# A nanobody on the strands and loops of a plastocyanin-like domain

The surface this nanobody covers is a patch of β-strands and adjoining loops, where aromatic and aliphatic side chains lie among polar groups. It belongs to a plastocyanin-like domain-containing protein from unclassified Crocinitomicaceae, and the sequence here may be one domain of that protein.

Target: MFGRLTSPLRSLGFVALAISLFSFEGNTRLQWNLQNDSSEAVYVVHKAWDYSAVPPDTLSVAAGETYLLGVNDILGGNSIPWDPASFIDTLFVTSATGALCTKDWTNTENWWMVSQEERRIPSSWSHTYFFRVEDADF

Starting nanobody: QVQLQESGGGLVQPGGSLRLSCAASGSISSDSLNGWYRQAPGKQRELVAAIFTEDYIFYADSVKGRFTISRDNAKNTVYLQMNSLKPEDTAVYYCTAIDLTTQKQYWGQGTQVTVSS

Backbone model:
């Protein structure tokens, strides 16, 4: 059997299928951040529900810095924010001296966020979430 | 109620080794974060090492390659193997545990490590 019969038809069918799936679904990207608004470095232990997530190379976040906890890509455009507890299994923050952060990260109201439509066709959104810790949270 | 008990501190010459132990009494969940902090005279307490799993371990830069944290869950005990000790390692060493299920944090009373000629 020569590649002519299988190549053109399979290539066209594959491309058409891929375009159809992508065209109907869109994408939503979630980004989860810790924002250290305290006066000192903080130490972070976090774990996503996806256990294949890379462990952090660093447990420390300097004062004034923001640390990316994770990224989730979800099929479909969705303008409505999700709950952090749906994607984060564990988040603990300790001060430079070892005091545990008392702000409840499982409460979505303790996060602030920016939502942005990235593309209309297919519908694509990004939602960027920040869990802000301050000196008073320790 | 959980109590943590450190042991293994003492006086050692530079270049020597010590092994600190932290035994937990009471019930702590299997999902816990264990750590070692130290406080030198006139300094703030600082994180030395932490362990969540054997694949999720942190070391301060000042101790990397010299210190090893480990945990024996069957004995509810955390260890800090301290090799190639320097005078700068002189401090009171505190163990801590965070029970991730109850979100309670526990501290030991500390053990003195002195590295001096």
């Amino acid at each position: 059997m020569f590649g002519r019969l299988t190549s053109p038809l399979r290539s066209l069918g594959f491309v058409a299928l891929a375009i159809s799936l992508f065209s109907f679904e869109g994408n939503t990207r979630l980004q989860w951040n810790l924002q250290n608004d305290s006066s000192e470095a903080v130490y972070v232990v976090h774990k996503a529900w996806d256990y294949s997530a890379v462990p952090p190379d660093t447990l420390s976040v300097a004062a004034g810095e923001t640390y990316l906890l994770g990224v989730n890509d979800i099929l479909g455009g969705n303008s409505i924010p999700w709950d952090p507890a749906s994607f984060i299994d564990t988040l603990f923050v300790t001060s430079a001296t070892g005091a545990l952060c008392t702000k409840d990260w499982t409460n979505t109201e303790n996060w602030w966020m920016v939502s942005q439509e990235e593309r209309r066709i297919p519908s694509s959104w990004s939602h960027t979430y920040f869990f802000r810790v301050e000196d008073a949270d320790f | 109620q959980v109590q943590l008990q450190e042991s293994g501190g003492g006086l050692v010459q530079p270049g020597g080794s010590l092994r600190l132990s932290c035994a937990a009494s009471g019930s702590i969940s299997s999902d816990s974060l264990n750590g070692w902090y130290r406080q030198a005279p006139g300094k703030q307490r600082e994180l030395v090492a932490a362990i969540f799993t054997e694949d999720y371990i942190f070391y301060a830069d000042s101790v990397k390659g010299r210190f090893t944290i480990s945990r024996d869950n069957a004995k509810n005990t955390v260890y800090l193997q301290m090799n190639s000790l320097k005078p700068e390692d002189t401090a009171v060493y505190y163990c801590t545990a965070i029970d991730l299920t109850t979100q309670k944090q526990y501290w030991g009373q500390g053990t003195q490590v002195t590295v001096s000629s």

All structures and binding outcomes here are computed predictions, not measurements. Numbering runs sequentially along each chain and follows no antibody scheme.

At the start, Leu33 in the binder's CDR1 and Tyr56 and Phe58 in CDR2 cover the area around target Tyr43 and Val45. CDR3 reaches target Phe92, Gly98 and Leu100. From the framework, Tyr37, Gln44, Arg45 and Trp107 meet the target's Thr97–Gly98 loop, Gln44 also hydrogen-bonds to target Glu40, and Leu47 rests on target Tyr43. This is our first working design, meaning the best so far, on which each new change is made.

## The CDR loops across the target's strands

Introducing Y56M, I98V and L100W into the binder decreases its predicted affinity. Binder Tyr56 lies against target Val45 and Pro56 and hydrogen-bonds to the backbone of target His46, and methionine has no hydroxyl to offer there. In CDR3, Ile98 touches target Leu100, while the binder's own Leu100 touches target Phe92. The variant cannot be placed reliably, so we cannot say which change matters, and none is kept.

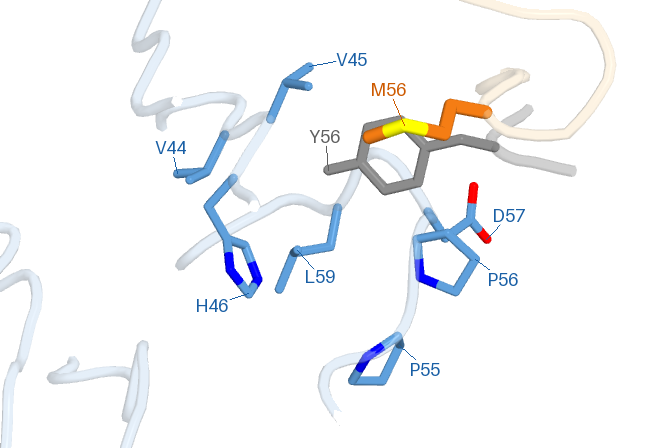
Y56M, with the old side chain in gray, the new one in orange and target residues including Val45, His46 and Pro56 in blue. Here and below, any dashes link polar atoms that lie close in one sampled model; the text goes by what most predictions agree on, which may be fewer bonds.

Once L33P, F52L and F58V are in the sequence, affinity is expected to be lower. Binder Leu33 sits on target Val45 and binder Phe58 on target Tyr43 and Leu59, whereas Phe52 in CDR2 has no lasting contact. Proline may distort CDR1 and valine may be too short, but without a dependable model of the complex these are guesses. The starting sequence stays.

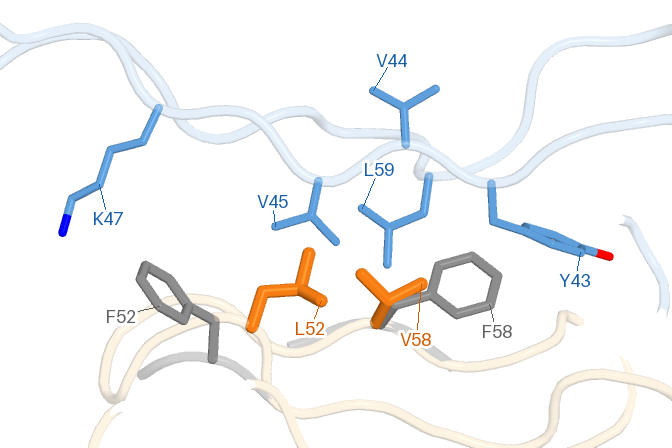
F58V and F52L, laid onto the earlier design's pose, near target Tyr43, Val45 and Leu59.

In the Y56S and Q105K variant, the modelled bond with the target is weaker than in the working design. Both original residues hydrogen-bond to target backbone, Tyr56 at His46 and CDR3's Gln105 at Gly98. The replacements have no trustworthy placement, so either could be responsible, and the pair is dropped.

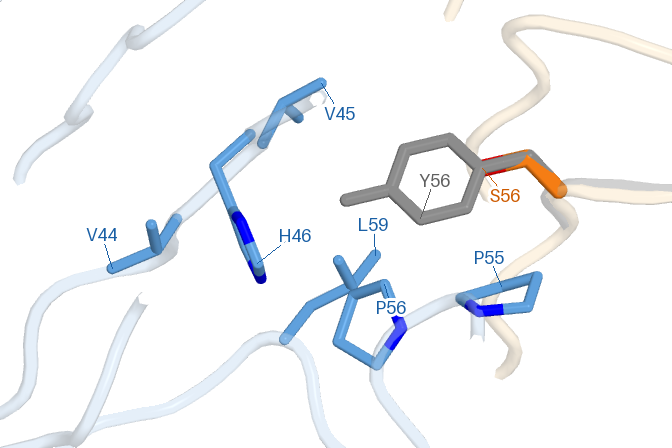
Y56S, superimposed on the earlier design's pose, beside target Val45, His46 and Pro56.

The bottom line on L33K and F52R is poorer predicted binding. Lysine puts a charge where the binder's leucine covers target Val45, and arginine adds another at a position with no steady partner. Burying charge against valine would be costly, although the new contacts are too uncertain to confirm that reading. Neither change goes forward.

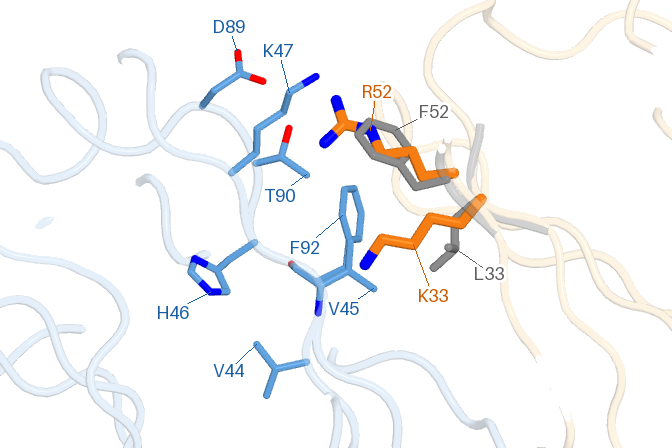
L33K and F52R, laid onto the earlier design's pose, with target Val45, Lys47 and Phe92.

Introducing F58V and Q105N lowers the computed affinity. Both shorten a binder side chain in contact, one facing target Tyr43 and Leu59, the other the backbone of target Gly98. Asparagine keeps the amide but may hold it too far away to bond. No clear binding position emerges, and the working design stands.

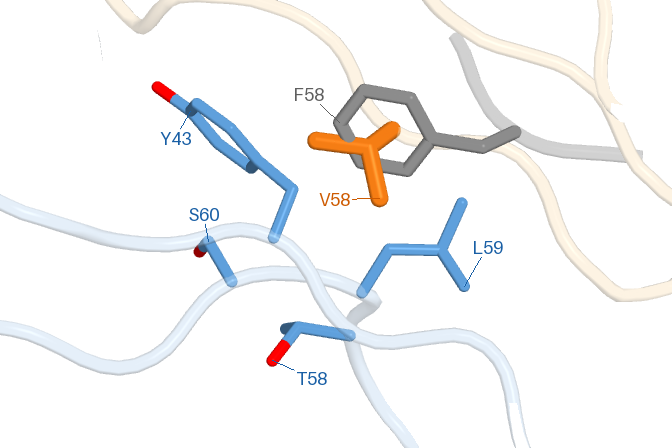
F58V beside target Tyr43, Thr58, Leu59 and Ser60.

With Y56H and I98M in the sequence, affinity is predicted to be lower. Histidine offers target Val45 and Pro56 a smaller, more polar ring, and methionine offers target Leu100 a more flexible chain than isoleucine. Either might loosen the fit, but the model does not settle where they go. Both are set aside.

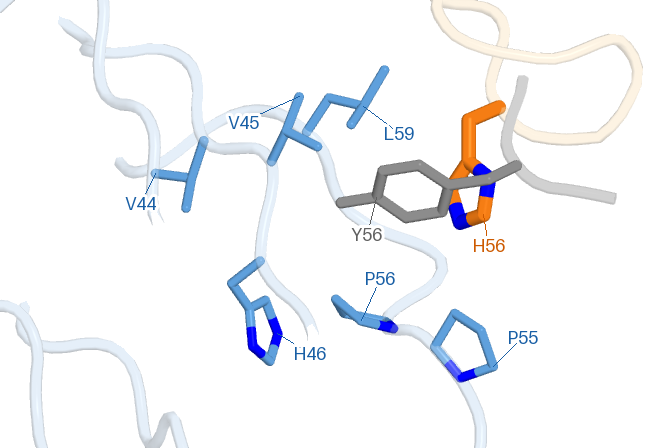
Y56H among target Val45, His46, Pro55 and Pro56.

In the L33Y, F52M and I98L variant, the predicted bond is stronger than in the working design. Binder Tyr33 keeps the contact with target Val45, and binder Met52 now joins it there, where phenylalanine had no steady hold. Binder Leu98 keeps target Leu100 and adds target Phe92. Fuller nonpolar coverage is a plausible reason, though no single change can take the credit. All three enter the working design.

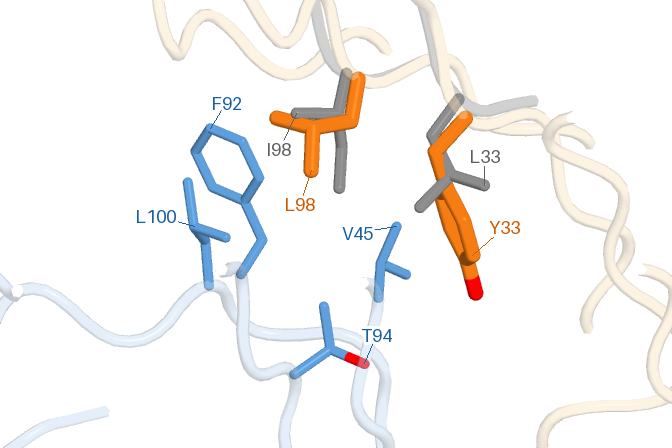
I98L and L33Y with target Val45, Phe92, Thr94 and Leu100.

## The CDR3 and CDR2 flanks

The bottom line on Q103R is that predicted binding is about the same. Gln103 in CDR3 lies against target Phe92, while arginine only grazes target Leu100 and Trp105. The exchange seems roughly even, and glutamine stays.

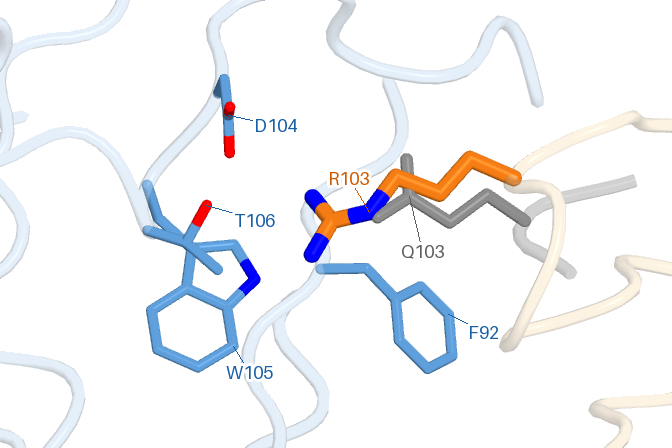
Q103R near target Phe92, Asp104, Trp105 and Thr106.

Introducing M52R, Y56D and F58Q sharply decreases the predicted affinity. In the working design, binder Met52 covers target Val45, binder Phe58 meets target Tyr43, and binder Tyr56 now only brushes target His46. Making all three charged or polar probably strips CDR2 of its hydrophobic face. The variant has no convincing placement and is discarded.

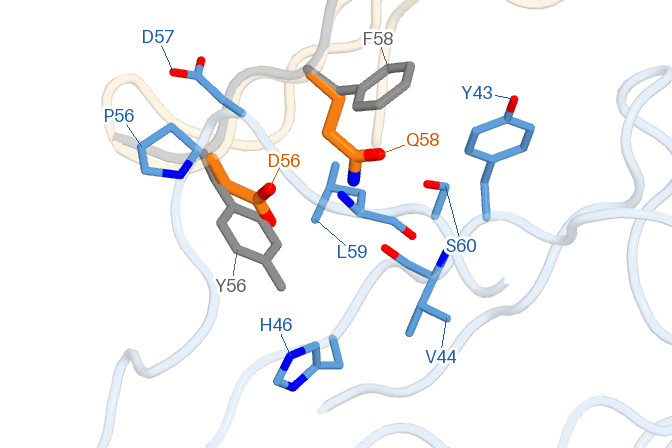
F58Q and Y56D, laid onto the earlier design's pose, near target Tyr43, His46, Asp57 and Leu59.

Once D31W, L98F and L100Y are in, affinity is expected to be much lower. Asp31 in CDR1 has no stable contact, but both CDR3 leucines rest on target Phe92, and binder Leu98 also meets target Leu100. Aromatic rings may be too bulky for a space that suits leucine, although there is no reliable geometry in which to check for clashes. The working design is unchanged.

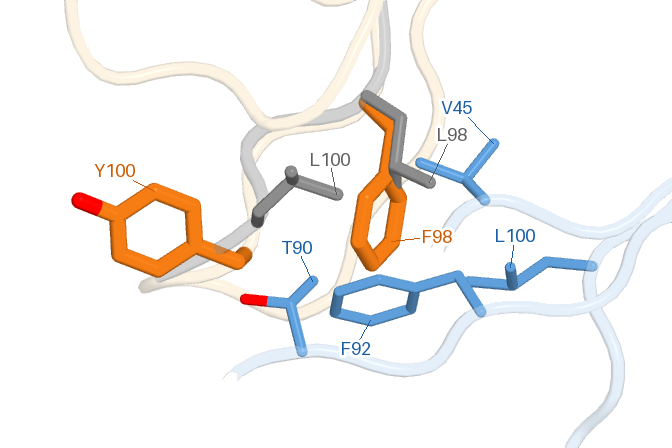
L100Y and L98F, superimposed on the earlier design's pose, with target Val45, Thr90, Phe92 and Leu100.

In the Y56L, L98N and L100G variant, the modelled bond is far weaker than in the working design. Binder Tyr56 has only its light touch on target His46 to lose, whereas asparagine and glycine remove the nonpolar side chains covering target Phe92. That makes CDR3 the likelier cause, but the changes come together and the complex is poorly defined. None is retained.

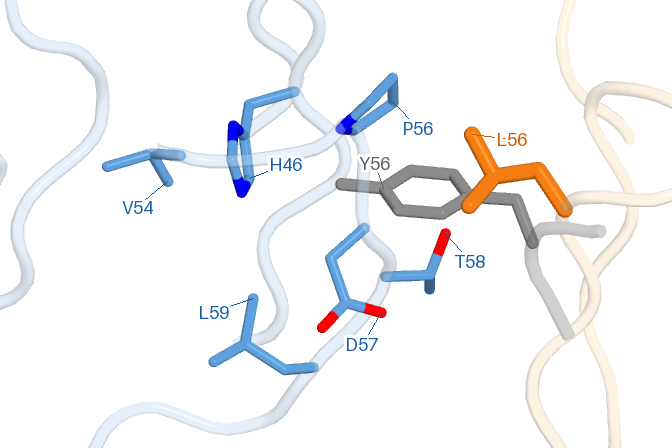
Y56L near target His46, Pro56, Asp57 and Thr58.

For Q105L, the bottom line is much poorer predicted binding. Leucine's side chain cannot make the hydrogen bond that binder Gln105 forms with the backbone of target Gly98, and this change alone leaves the nanobody without a dependable position. The earlier designs with lysine or asparagine here also lost ground, which suggests that both the amide and its reach matter. Glutamine remains.

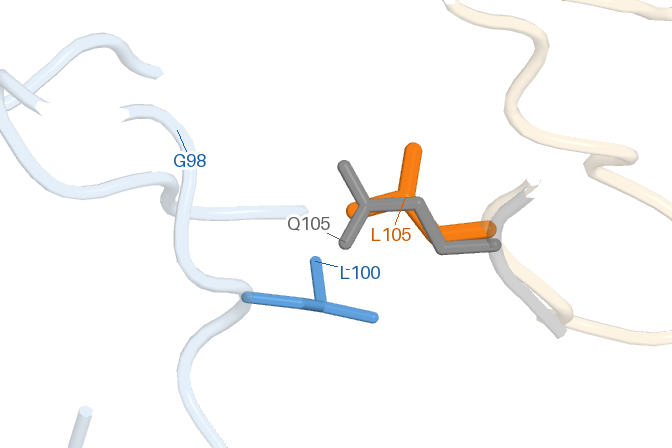
Q105L beside target Gly98 and Leu100.

## CDR2 and the target's Pro55 to Leu59 stretch

Introducing Y56S and K104E increases the predicted affinity. Binder position 56 swaps a faint contact with target His46 for a faint one with target Asp57, and position 104 in CDR3 has no steady contact before or after, so the contacts do not explain the gain. Y56S fared worse earlier, but there it came with Q105K, in a design where the tyrosine was more engaged. Both changes are carried forward.

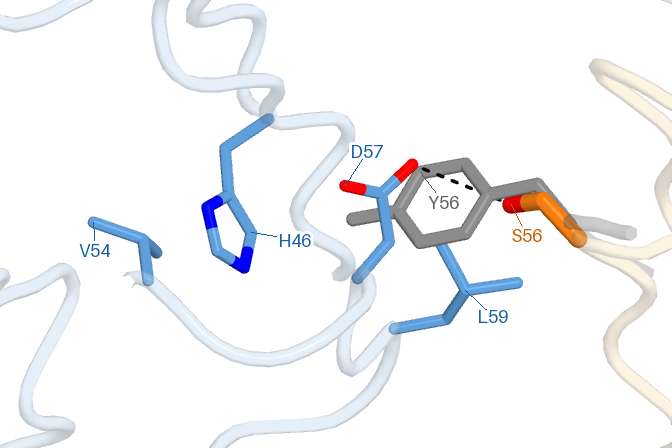
Y56S with target His46, Val54, Asp57 and Leu59.

Once F58I is in the sequence, computed affinity is higher. Binder Phe58 at this stage rests on target Tyr43 and Leu59, and isoleucine lies on target Thr58 and Leu59 instead. Elsewhere, binder Tyr33 gains a hydrogen bond to target Thr58, binder Ser56 gains one to that residue's backbone, and binder Asp31 forms a salt bridge with target Lys47. A smaller hydrophobic side chain may let the loops settle closer. Valine is smaller too, but it may be too short, and it was only tried alongside other changes. Ile58 joins the working design.

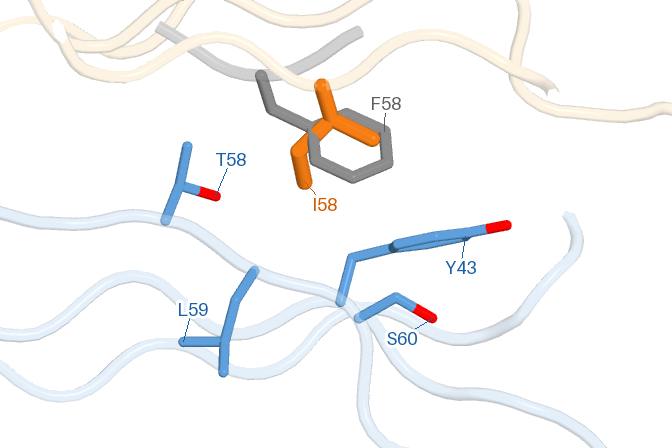
F58I beside target Tyr43, Thr58, Leu59 and Ser60.

In the T53S variant, the bond is predicted to be stronger than in the working design. Thr53 in CDR2 has no lasting contact, while serine, which keeps the hydroxyl and sheds the methyl, nestles against target Pro55. The salt bridge from binder Asp31 to target Lys47 disappears, as does a contact between binder Met52 and target Asp57, so neither seems essential. Ser53 is kept.

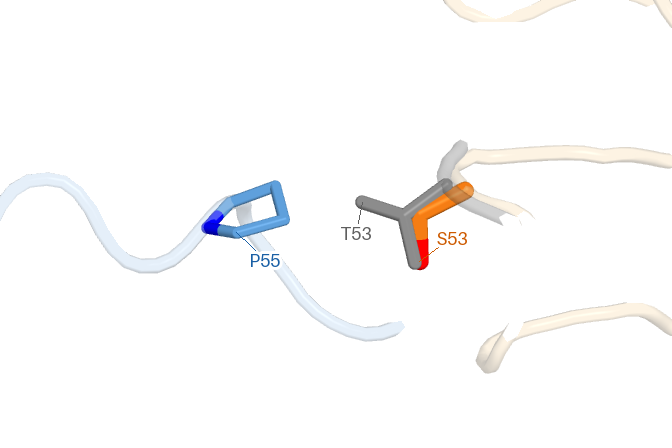
T53S next to target Pro55.

The bottom line on S53A is far poorer predicted binding. Alanine loses the contact with target Pro55, and the effect spreads: binder Tyr33 and Ser56 lose their hydrogen bonds to target Thr58 and Asp57, respectively, and binder Met52 leaves target Pro56. Perhaps the hydroxyl helps hold CDR2 in shape, while threonine's extra methyl hinders a close approach. Serine stays.

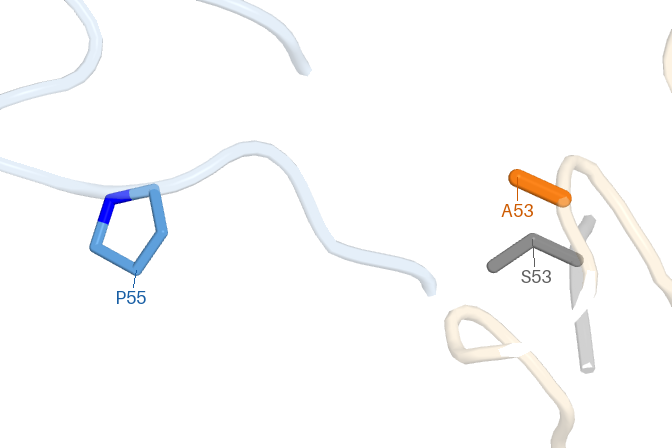
S53A next to target Pro55.

## The whole interface

The best design overall carries L33Y, F52M, T53S, Y56S, F58I, I98L and K104E. It is predicted to bind far better than the starting nanobody, and its interface is modelled with confidence.

Final nanobody: QVQLQESGGGLVQPGGSLRLSCAASGSISSDSYNGWYRQAPGKQRELVAAIMSEDSIIYADSVKGRFTISRDNAKNTVYLQMNSLKPEDTAVYYCTALDLTTQEQYWGQGTQVTVSS

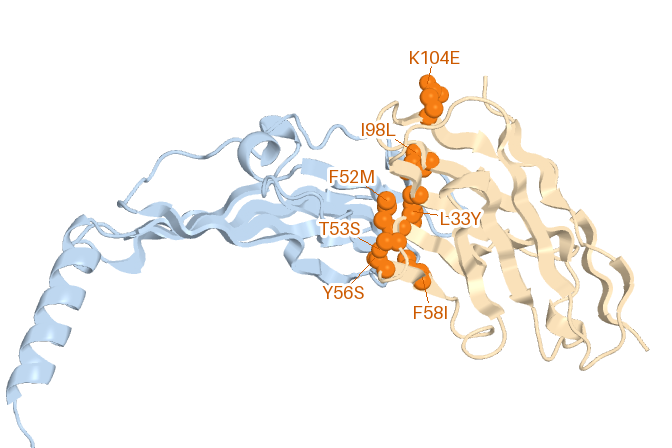
The final complex, with the target in pale blue, the binder in pale orange and the side chains that differ from the start as orange spheres.

The predictions favor a binder that covers the target's strands with mostly medium-sized hydrophobic side chains: Met52 on target Val45, Pro56 and Thr58, Ile58 on target Tyr43, Thr58 and Leu59, and leucines at 98 and 100 on target Phe92. Binder Tyr33 combines packing on target Val45 with a hydrogen bond to target Thr58. Along the target's Pro55 to Thr58 stretch, they favor small hydroxyl-bearing residues, the binder's Ser53 and Ser56. At the target's Thr97–Gly98 loop, they favor binder Gln105, alongside framework contacts that were never varied.

They argue most directly against replacing the binder's Gln105 with leucine or removing the hydroxyl of its Ser53. On the less certain evidence of combined changes, they also disfavor proline at binder position 33, positive charge at 33 or 52, a polar residue at 58, and aromatic, polar or very small replacements for the CDR3 leucines.